# Mutating a helical minibinder against type II secretion system protein N

Target, type II secretion system protein N from Gammaproteobacteria: MDINQLQVKDQVCASLIGNASWLDAKLQPPVGSWLDLQHFHANLSCENQQPVLITDPANILALDVRATVNAAGKLQVSGTLKPAAELPAEVHQAMQFVGAPDAEGRYRLNF

Starting binder, 66 residues: HRRSSSSLSALASAAAEAAQEFFSEFRRRFEERRRRRRGEGEEEKDEEQYLLLKAFLASLIAFMLL

Predicted complex (target, then binder):
Amino acid sequence: MDINQLQVKDQVCASLIGNASWLDAKLQPPVGSWLDLQHFHANLSCENQQPVLITDPANILALDVRATVNAAGKLQVSGTLKPAAELPAEVHQAMQFVGAPDAEGRYRLNF
Amino acid sequence: HRRSSSSLSALASAAAEAAQEFFSEFRRRFEERRRRRRGEGEEEKDEEQYLLLKAFLASLIAFMLL
């Protein structure tokens, strides 16, 4: 890690307009079959001089999260997900570890 | 240019570091639970699964930026 890059990273997110995507995302869980997660899209911006990534919830996990980096350089993520009904039962059973769903079946994330 | 800024690199690096930390902690807890060979592990298993989910999400964020 270059120390000059770190100092530049710490200064400002003055203007950031962009998008990001992961196409043809696939996952092999520890148990069960290979999962086709299709694609994910996100928008990039600056908020309070910090970089922010916000996912487009139109994905198979209905992943609607906001990711940023705090002043200490640590990732912060908050939002919700709701795996599509057609995903295997193992995926839906695994969601119990996240907590109780809301009235719309969404699971809250915060880490 | 692809609008790669130092702030964007900071986010990508933070996501990659988080993913590695979550995976490492998952592996450590998983191996400890297997060595114990006890039926008492549901809370540990729940925490392991949440760590794996966090690792996945952090990896997804990092991969989208890289």

The site was a largely hydrophobic surface formed mostly by strands. The binder's first helix lay along target P51, V69 and L75, and its second ran from target F97 past F111 to W22. All structures and binding effects described here came from computation rather than experiment. Each trial mutated the current lead, initially the starting binder.

## Trial 1: L11M, S13R, A55F

The mutations were L to M at position 11, S to R at 13 and A to F at 55. Binder L11 had touched target P51 and T68; the others had no steady partner. The modelled interaction became far weaker. No reliable pose emerged, and the three effects could not be separated.

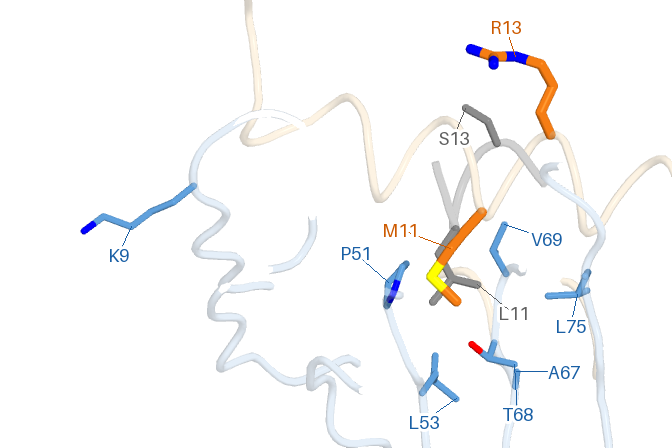
Binder L to M at position 11 and S to R at 13 near target P51, T68 and V69, with old side chains gray, new ones orange and target residues blue. In every panel, a dashed line is a polar contact in that particular model; a bond that most other predictions lack is treated as absent in the text.

## Trial 2: S7L, S13R, A16R

S to L at position 7 accompanied S to R at 13 and A to R at 16. Only binder S7 had steady contacts, with target C13 and P51. The variant was far inferior by the score and could not be placed with confidence, leaving the cause unclear.

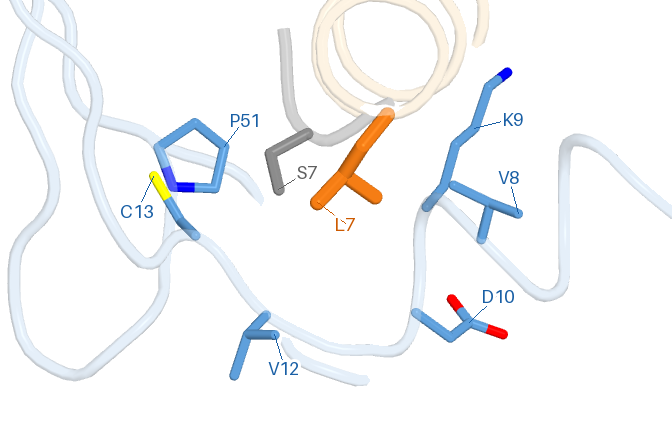
Binder S to L at position 7, overlaid on the earlier pose near target V8, C13 and P51.

## Trial 3: L53H

L to H at position 53 replaced a binder residue that grazed target V98 and L109. By the model, binding became much less likely, with no settled pose. Polar histidine probably suited these hydrophobic surroundings poorly.

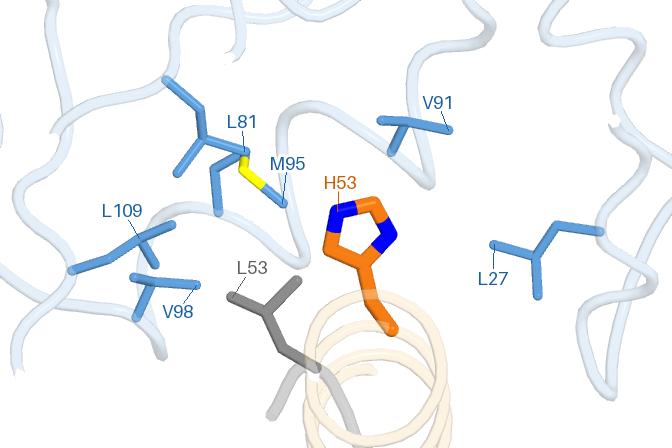
Binder L to H at position 53 among target L81, M95, V98 and L109.

## Trial 4: S7I, A18S, L60I

This trial combined S to I at position 7, A to S at 18 and L to I at 60. The original residues had met target C13 and P51, L75, and W22 and F40, respectively. The modelled interaction weakened sharply and lost its defined pose. A hydroxyl against target L75 may have been costly, but was not tested alone.

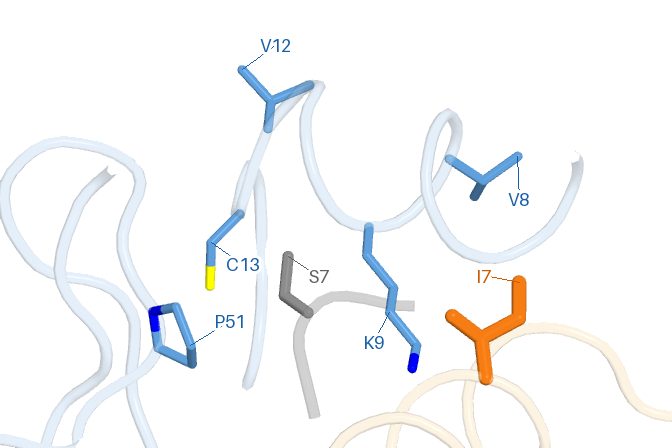
Binder S to I at position 7, overlaid on the earlier pose near target V12, C13 and P51.

## Trial 5: E21R, K54R, L60F

E to R at position 21 came with K to R at 54 and L to F at 60. Binder E21 had formed a salt bridge with target K74, while binder K54 met target F111 and binder L60 met target W22 and F40. The result was far inferior by the score, with no dependable pose. Repulsion from target K74 and crowding by the new ring were both plausible.

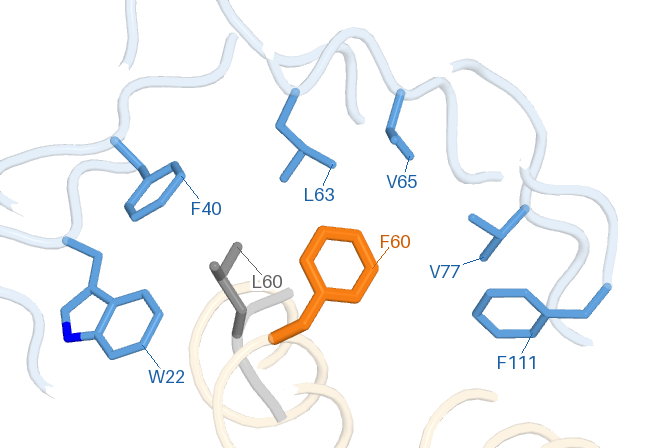
Binder L to F at position 60 near target W22, F40 and L63.

## Trial 6: A14S, F63Y, M64S

The mutations were A to S at position 14, F to Y at 63 and M to S at 64. Binder A14 had faced target V69, K74 and L75; binder F63, target W22; and binder M64, target A20, S21 and F40 through A42. Binding became far less likely, by the model, and the placement uncertain. All three mutations added polarity, possibly undermining hydrophobic packing.

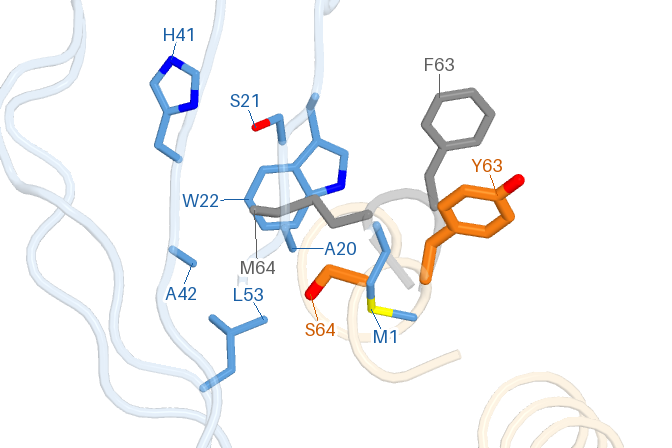
Binder M to S at position 64 and F to Y at 63 near target A20, W22 and A42.

## Trial 7: F22I, F63I, L65V

F to I at positions 22 and 63 joined L to V at 65. The rings had rested on target F111 and W22, respectively, and the leucine on target L44 and L53. The modelled interaction was much weaker, without a clear pose. Smaller, beta-branched residues may have reduced both packing and helix stability.

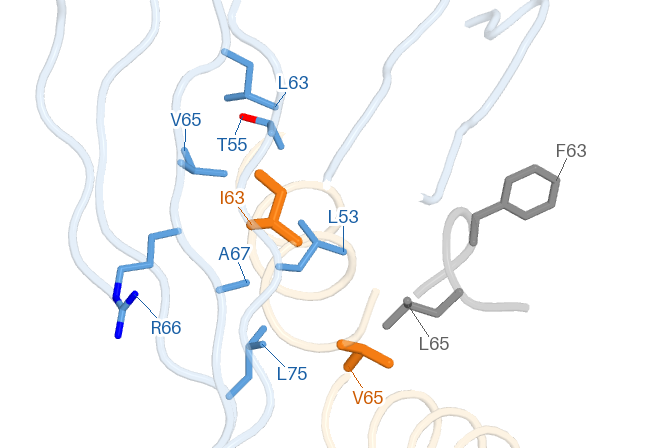
Binder L to V at position 65 and F to I at 63, overlaid on the earlier pose near target L53, T55 and A67.

## Trial 8: A55F

A to F at position 55 altered a binder residue with no steady target contact. The variant proved far inferior by the score and had no reliable placement. The contacts did not explain this.

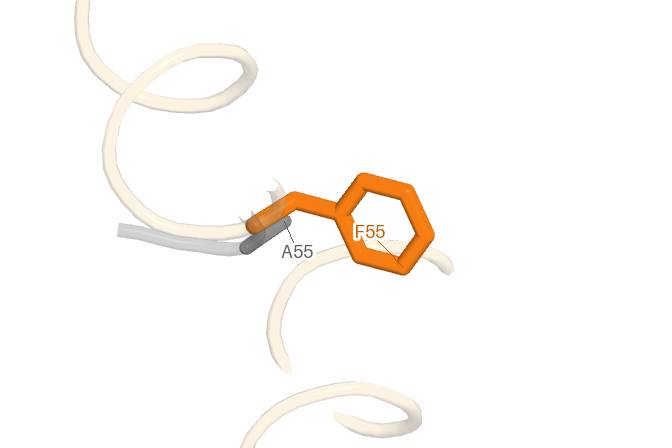
Binder A to F at position 55, with no target residue near enough to draw.

## Trial 9: S7I, D46R, F56L

S to I at position 7 was combined with D to R at 46 and F to L at 56. Binder S7 had touched target C13 and P51; binder D46, target F97; and binder F56, target L27, L37 and L61. The modelled interaction was about unchanged, and the mutations were not kept.

Binder I7 additionally reached target V8 and V12, and binder R46 stayed on target F97, but binder L56 only brushed target L27. A gain at position 7 may have offset a loss at 56.

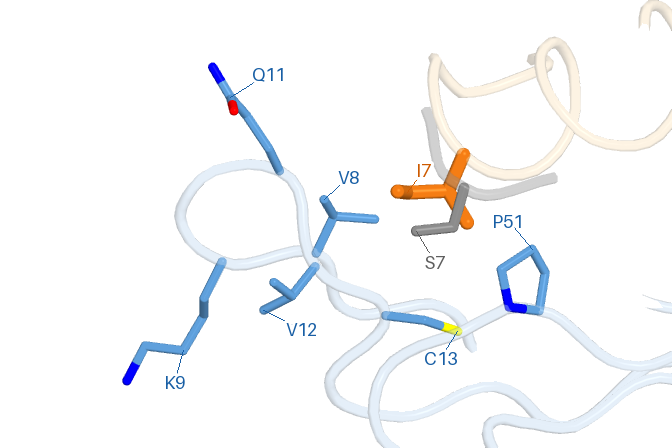
Binder S to I at position 7 beside target V8, V12, C13 and P51.

## Trial 10: S13R, Q49A, L60I

The mutations were S to R at position 13, Q to A at 49 and L to I at 60. Binder S13 had lacked a steady partner, binder Q49 had met target F97, and binder L60 target W22 and F40. The modelled interaction grew stronger, and this variant became the current lead.

Binder I60 added target L27, binder A49 retained target F97, and binder R13 remained free. Nearby, binder L53 settled on target V98 and binder F56 reached target P29. The second helix may have fitted better, although no single mutation could be credited.

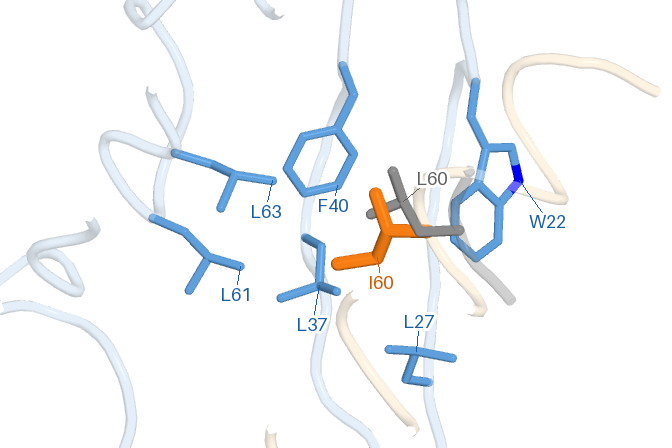
Binder L to I at position 60 among target W22, L27 and F40.

## Trial 11: S5Q, L11H, L57N

S to Q at position 5 accompanied L to H at 11 and L to N at 57. Binder S5 had contacted target L6; binder L11, target P51 and T68; and binder L57, target L63, L109 and F111. By the model, this variant was far less likely to bind. Its pose was unresolved, plausibly because polar groups replaced two interface leucines.

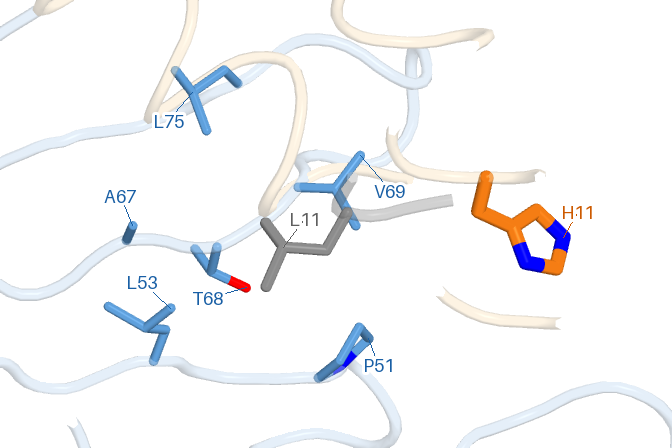
Binder L to H at position 11, overlaid on the earlier pose near target P51, T68 and V69.

## Trial 12: E21Y, L53W, I61L

This trial made E to Y at position 21, L to W at 53 and I to L at 61, where the old residues had engaged target K74, V98 and A67, respectively. It was inferior by the score.

Binder W53 reached target L81, V91, A94 and M95, and binder L61 kept target A67. However, the salt bridge disappeared and binder F26 left target P30. These losses may have outweighed the tryptophan's wider reach.

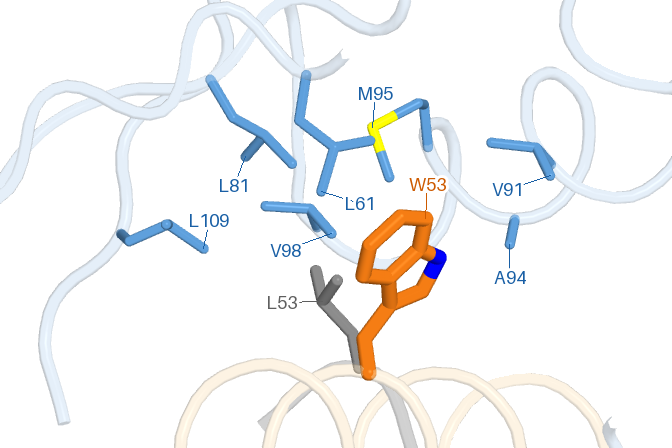
Binder L to W at position 53 near target L81, V91, A94 and M95.

## Trial 13: L8I, D46R, L52W

L to I at position 8 came with D to R at 46 and L to W at 52. Binder L8 had touched target I3, L16 and L44; binder D46, target F97; and binder L52, target P30. Binding was about equally likely, by the model, so the current lead stood.

Binder I8 met target M1 and L16, and binder R46 kept target F97. Binder W52 spread over target P29 through V31 and A94, hydrogen bonding to the target V31 backbone. The added contacts brought no evident net benefit.

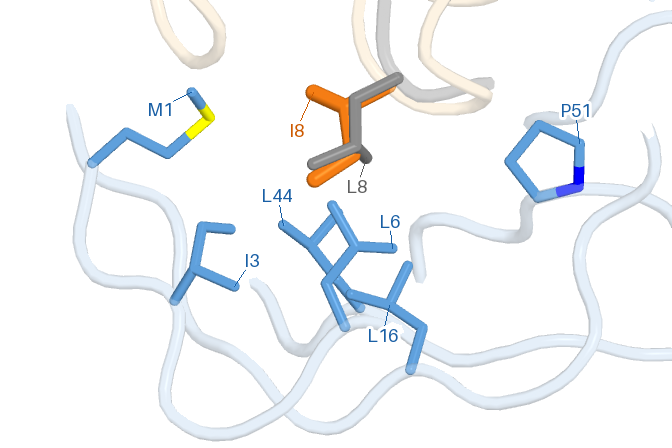
Binder L to I at position 8 near target M1, I3, L16 and L44.

## Trial 14: F56L, I61E, L65Q

The mutations were F to L at position 56, I to E at 61 and L to Q at 65. Binder F56 had rested on target L27 and P29, binder I61 on target A67, and binder L65 on target L53. The modelled interaction weakened greatly, leaving no trustworthy pose. Burying charged and polar groups was a likely penalty.

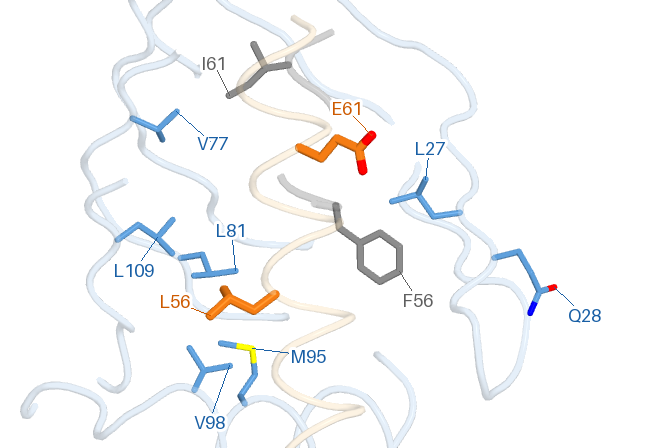
Binder F to L at position 56 and I to E at 61, overlaid on the earlier pose near target L27, V77 and L109.

## Trial 15: L57W

L to W at position 57 enlarged the binder residue lying against target L63, L109 and F111. By the score, the variant was far inferior. It found no clear pose, suggesting that the indole was too bulky for this space.

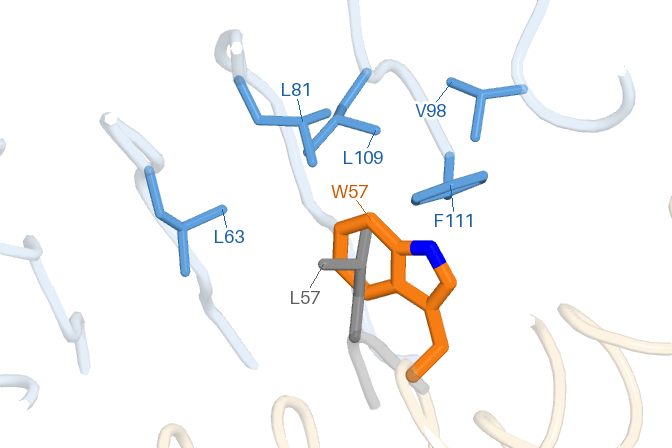
Binder L to W at position 57 near target L63, L109 and F111.

## Trial 16: S7I

S to I at position 7 was tested alone; in the current lead, that serine touched target P51. Binding became more likely, by the model, and the mutation was carried forward. Binder I7 contacted target V8, C13 and P51, probably covering a nonpolar patch that serine left exposed.

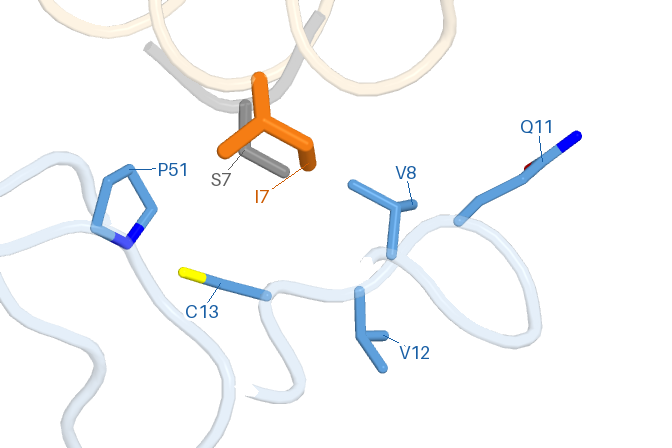
Binder S to I at position 7 beside target V8, C13 and P51.

## Trial 17: A55F

A to F at position 55 was repeated, the alanine still lacking a steady partner. The variant was comparable by the score and was not adopted. Binder F55 made no steady contact either, although binder I61 gained target V77. The contrast with trial 8 suggested that tolerance depended on the rest of the binder.

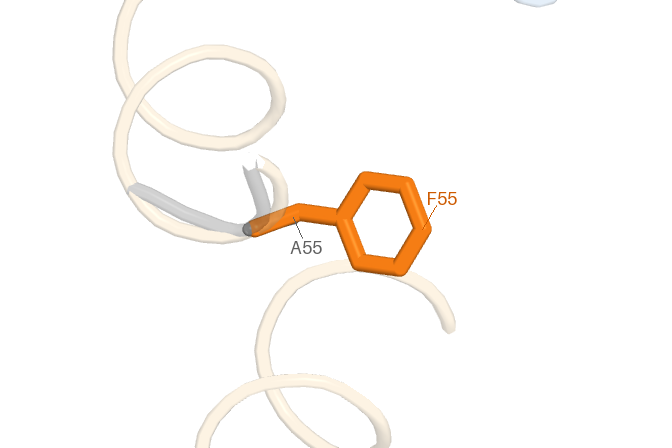
Binder A to F at position 55, with no target residue within drawing range.

## Trial 18: S6R, L57V, F63E

S to R at position 6 joined L to V at 57 and F to E at 63. Binder S6 had no steady contact, binder L57 had met target L63, L109 and F111, and binder F63 target W22. The variant was superior by the score and became the current lead.

Binder V57 and E63 kept those partners, while binder R6 grazed target Q11. Binder L53, I60 and M64 gained target L109, L63 and A20, respectively. The smaller valine may have let the helix sit closer, consistent with tryptophan's poor showing, but its effect was not isolated.

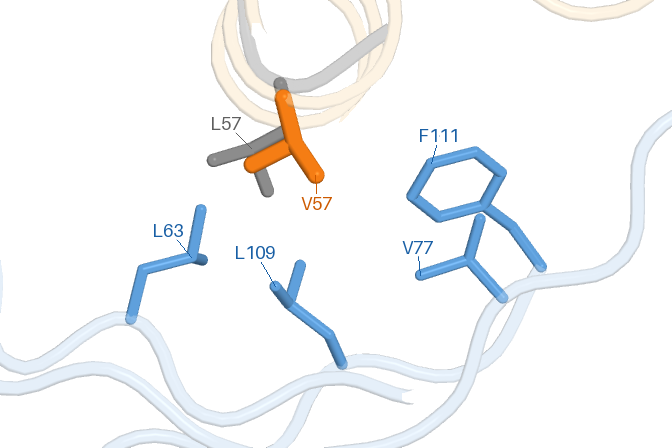
Binder L to V at position 57 among target L63, V77, L109 and F111.

## Trial 19: R2S, I7V, F22Y

The mutations were R to S at position 2, I to V at 7 and F to Y at 22. Binder R2 had no steady partner, binder I7 had touched target Q11, V12, C13 and P51, and binder F22 target F111. The modelled interaction stayed about level, and the current lead was retained.

Binder V7 met target V8, C13 and P51, and binder Y22 kept target F111. These conservative mutations apparently preserved enough packing, even though the salt bridge to target K74 was lost.

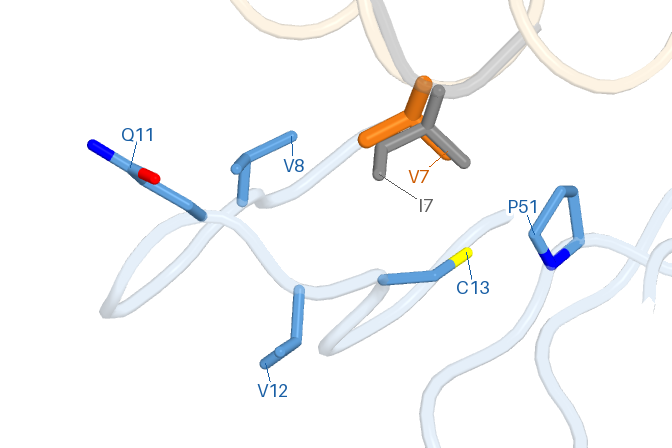
Binder I to V at position 7 beside target V8, C13 and P51.

## The final design and what the predictions favored

The best design came from trial 18 and was far superior to the start by the score. It carried S to R at positions 6 and 13, S to I at 7, Q to A at 49, L to V at 57, L to I at 60 and F to E at 63.

Final binder: HRRSSRILSALARAAAEAAQEFFSEFRRRFEERRRRRRGEGEEEKDEEAYLLLKAFVASIIAEMLL

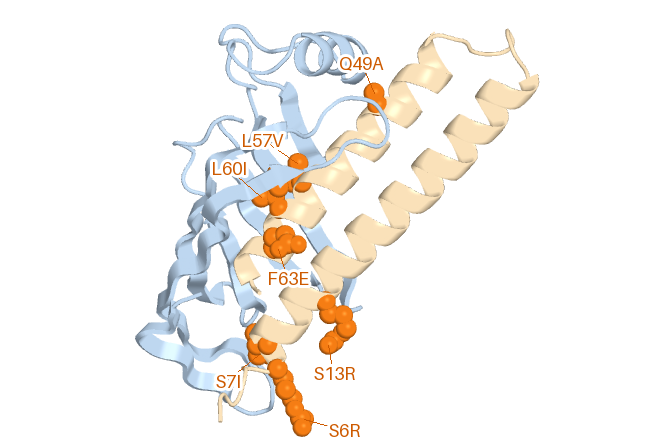
The final complex, with the target pale blue, the binder pale orange and side chains that differ from the start as orange spheres.

The predictions favored a hydrophobic face of well-fitted side chains across both helices. On the first, the clearest evidence supported a branched aliphatic residue at position 7, against target C13 and P51. Binder L8 and L11 continued this face, the small A14, A15 and A18 lay against target L75, and an aromatic residue at 22 met target F111. Binder E21 paired with target K74, though that bridge appeared dispensable in trial 19.

On the second helix, the predictions favored moderately sized aliphatic residues at 53, 57, 60, 61 and 65. Binder F56 covered target L27 and P29, and binder M64 spanned the strands around target W22 and F40. Binder positions 46, 49 and 63 accepted quite different side chains.

The predictions disfavored histidine at binder position 53 and tryptophan at 57, each tested alone. Less certainly, because those mutations came in groups, they also disfavored polar residues at 11, 14, 18, 57, 61, 64 and 65.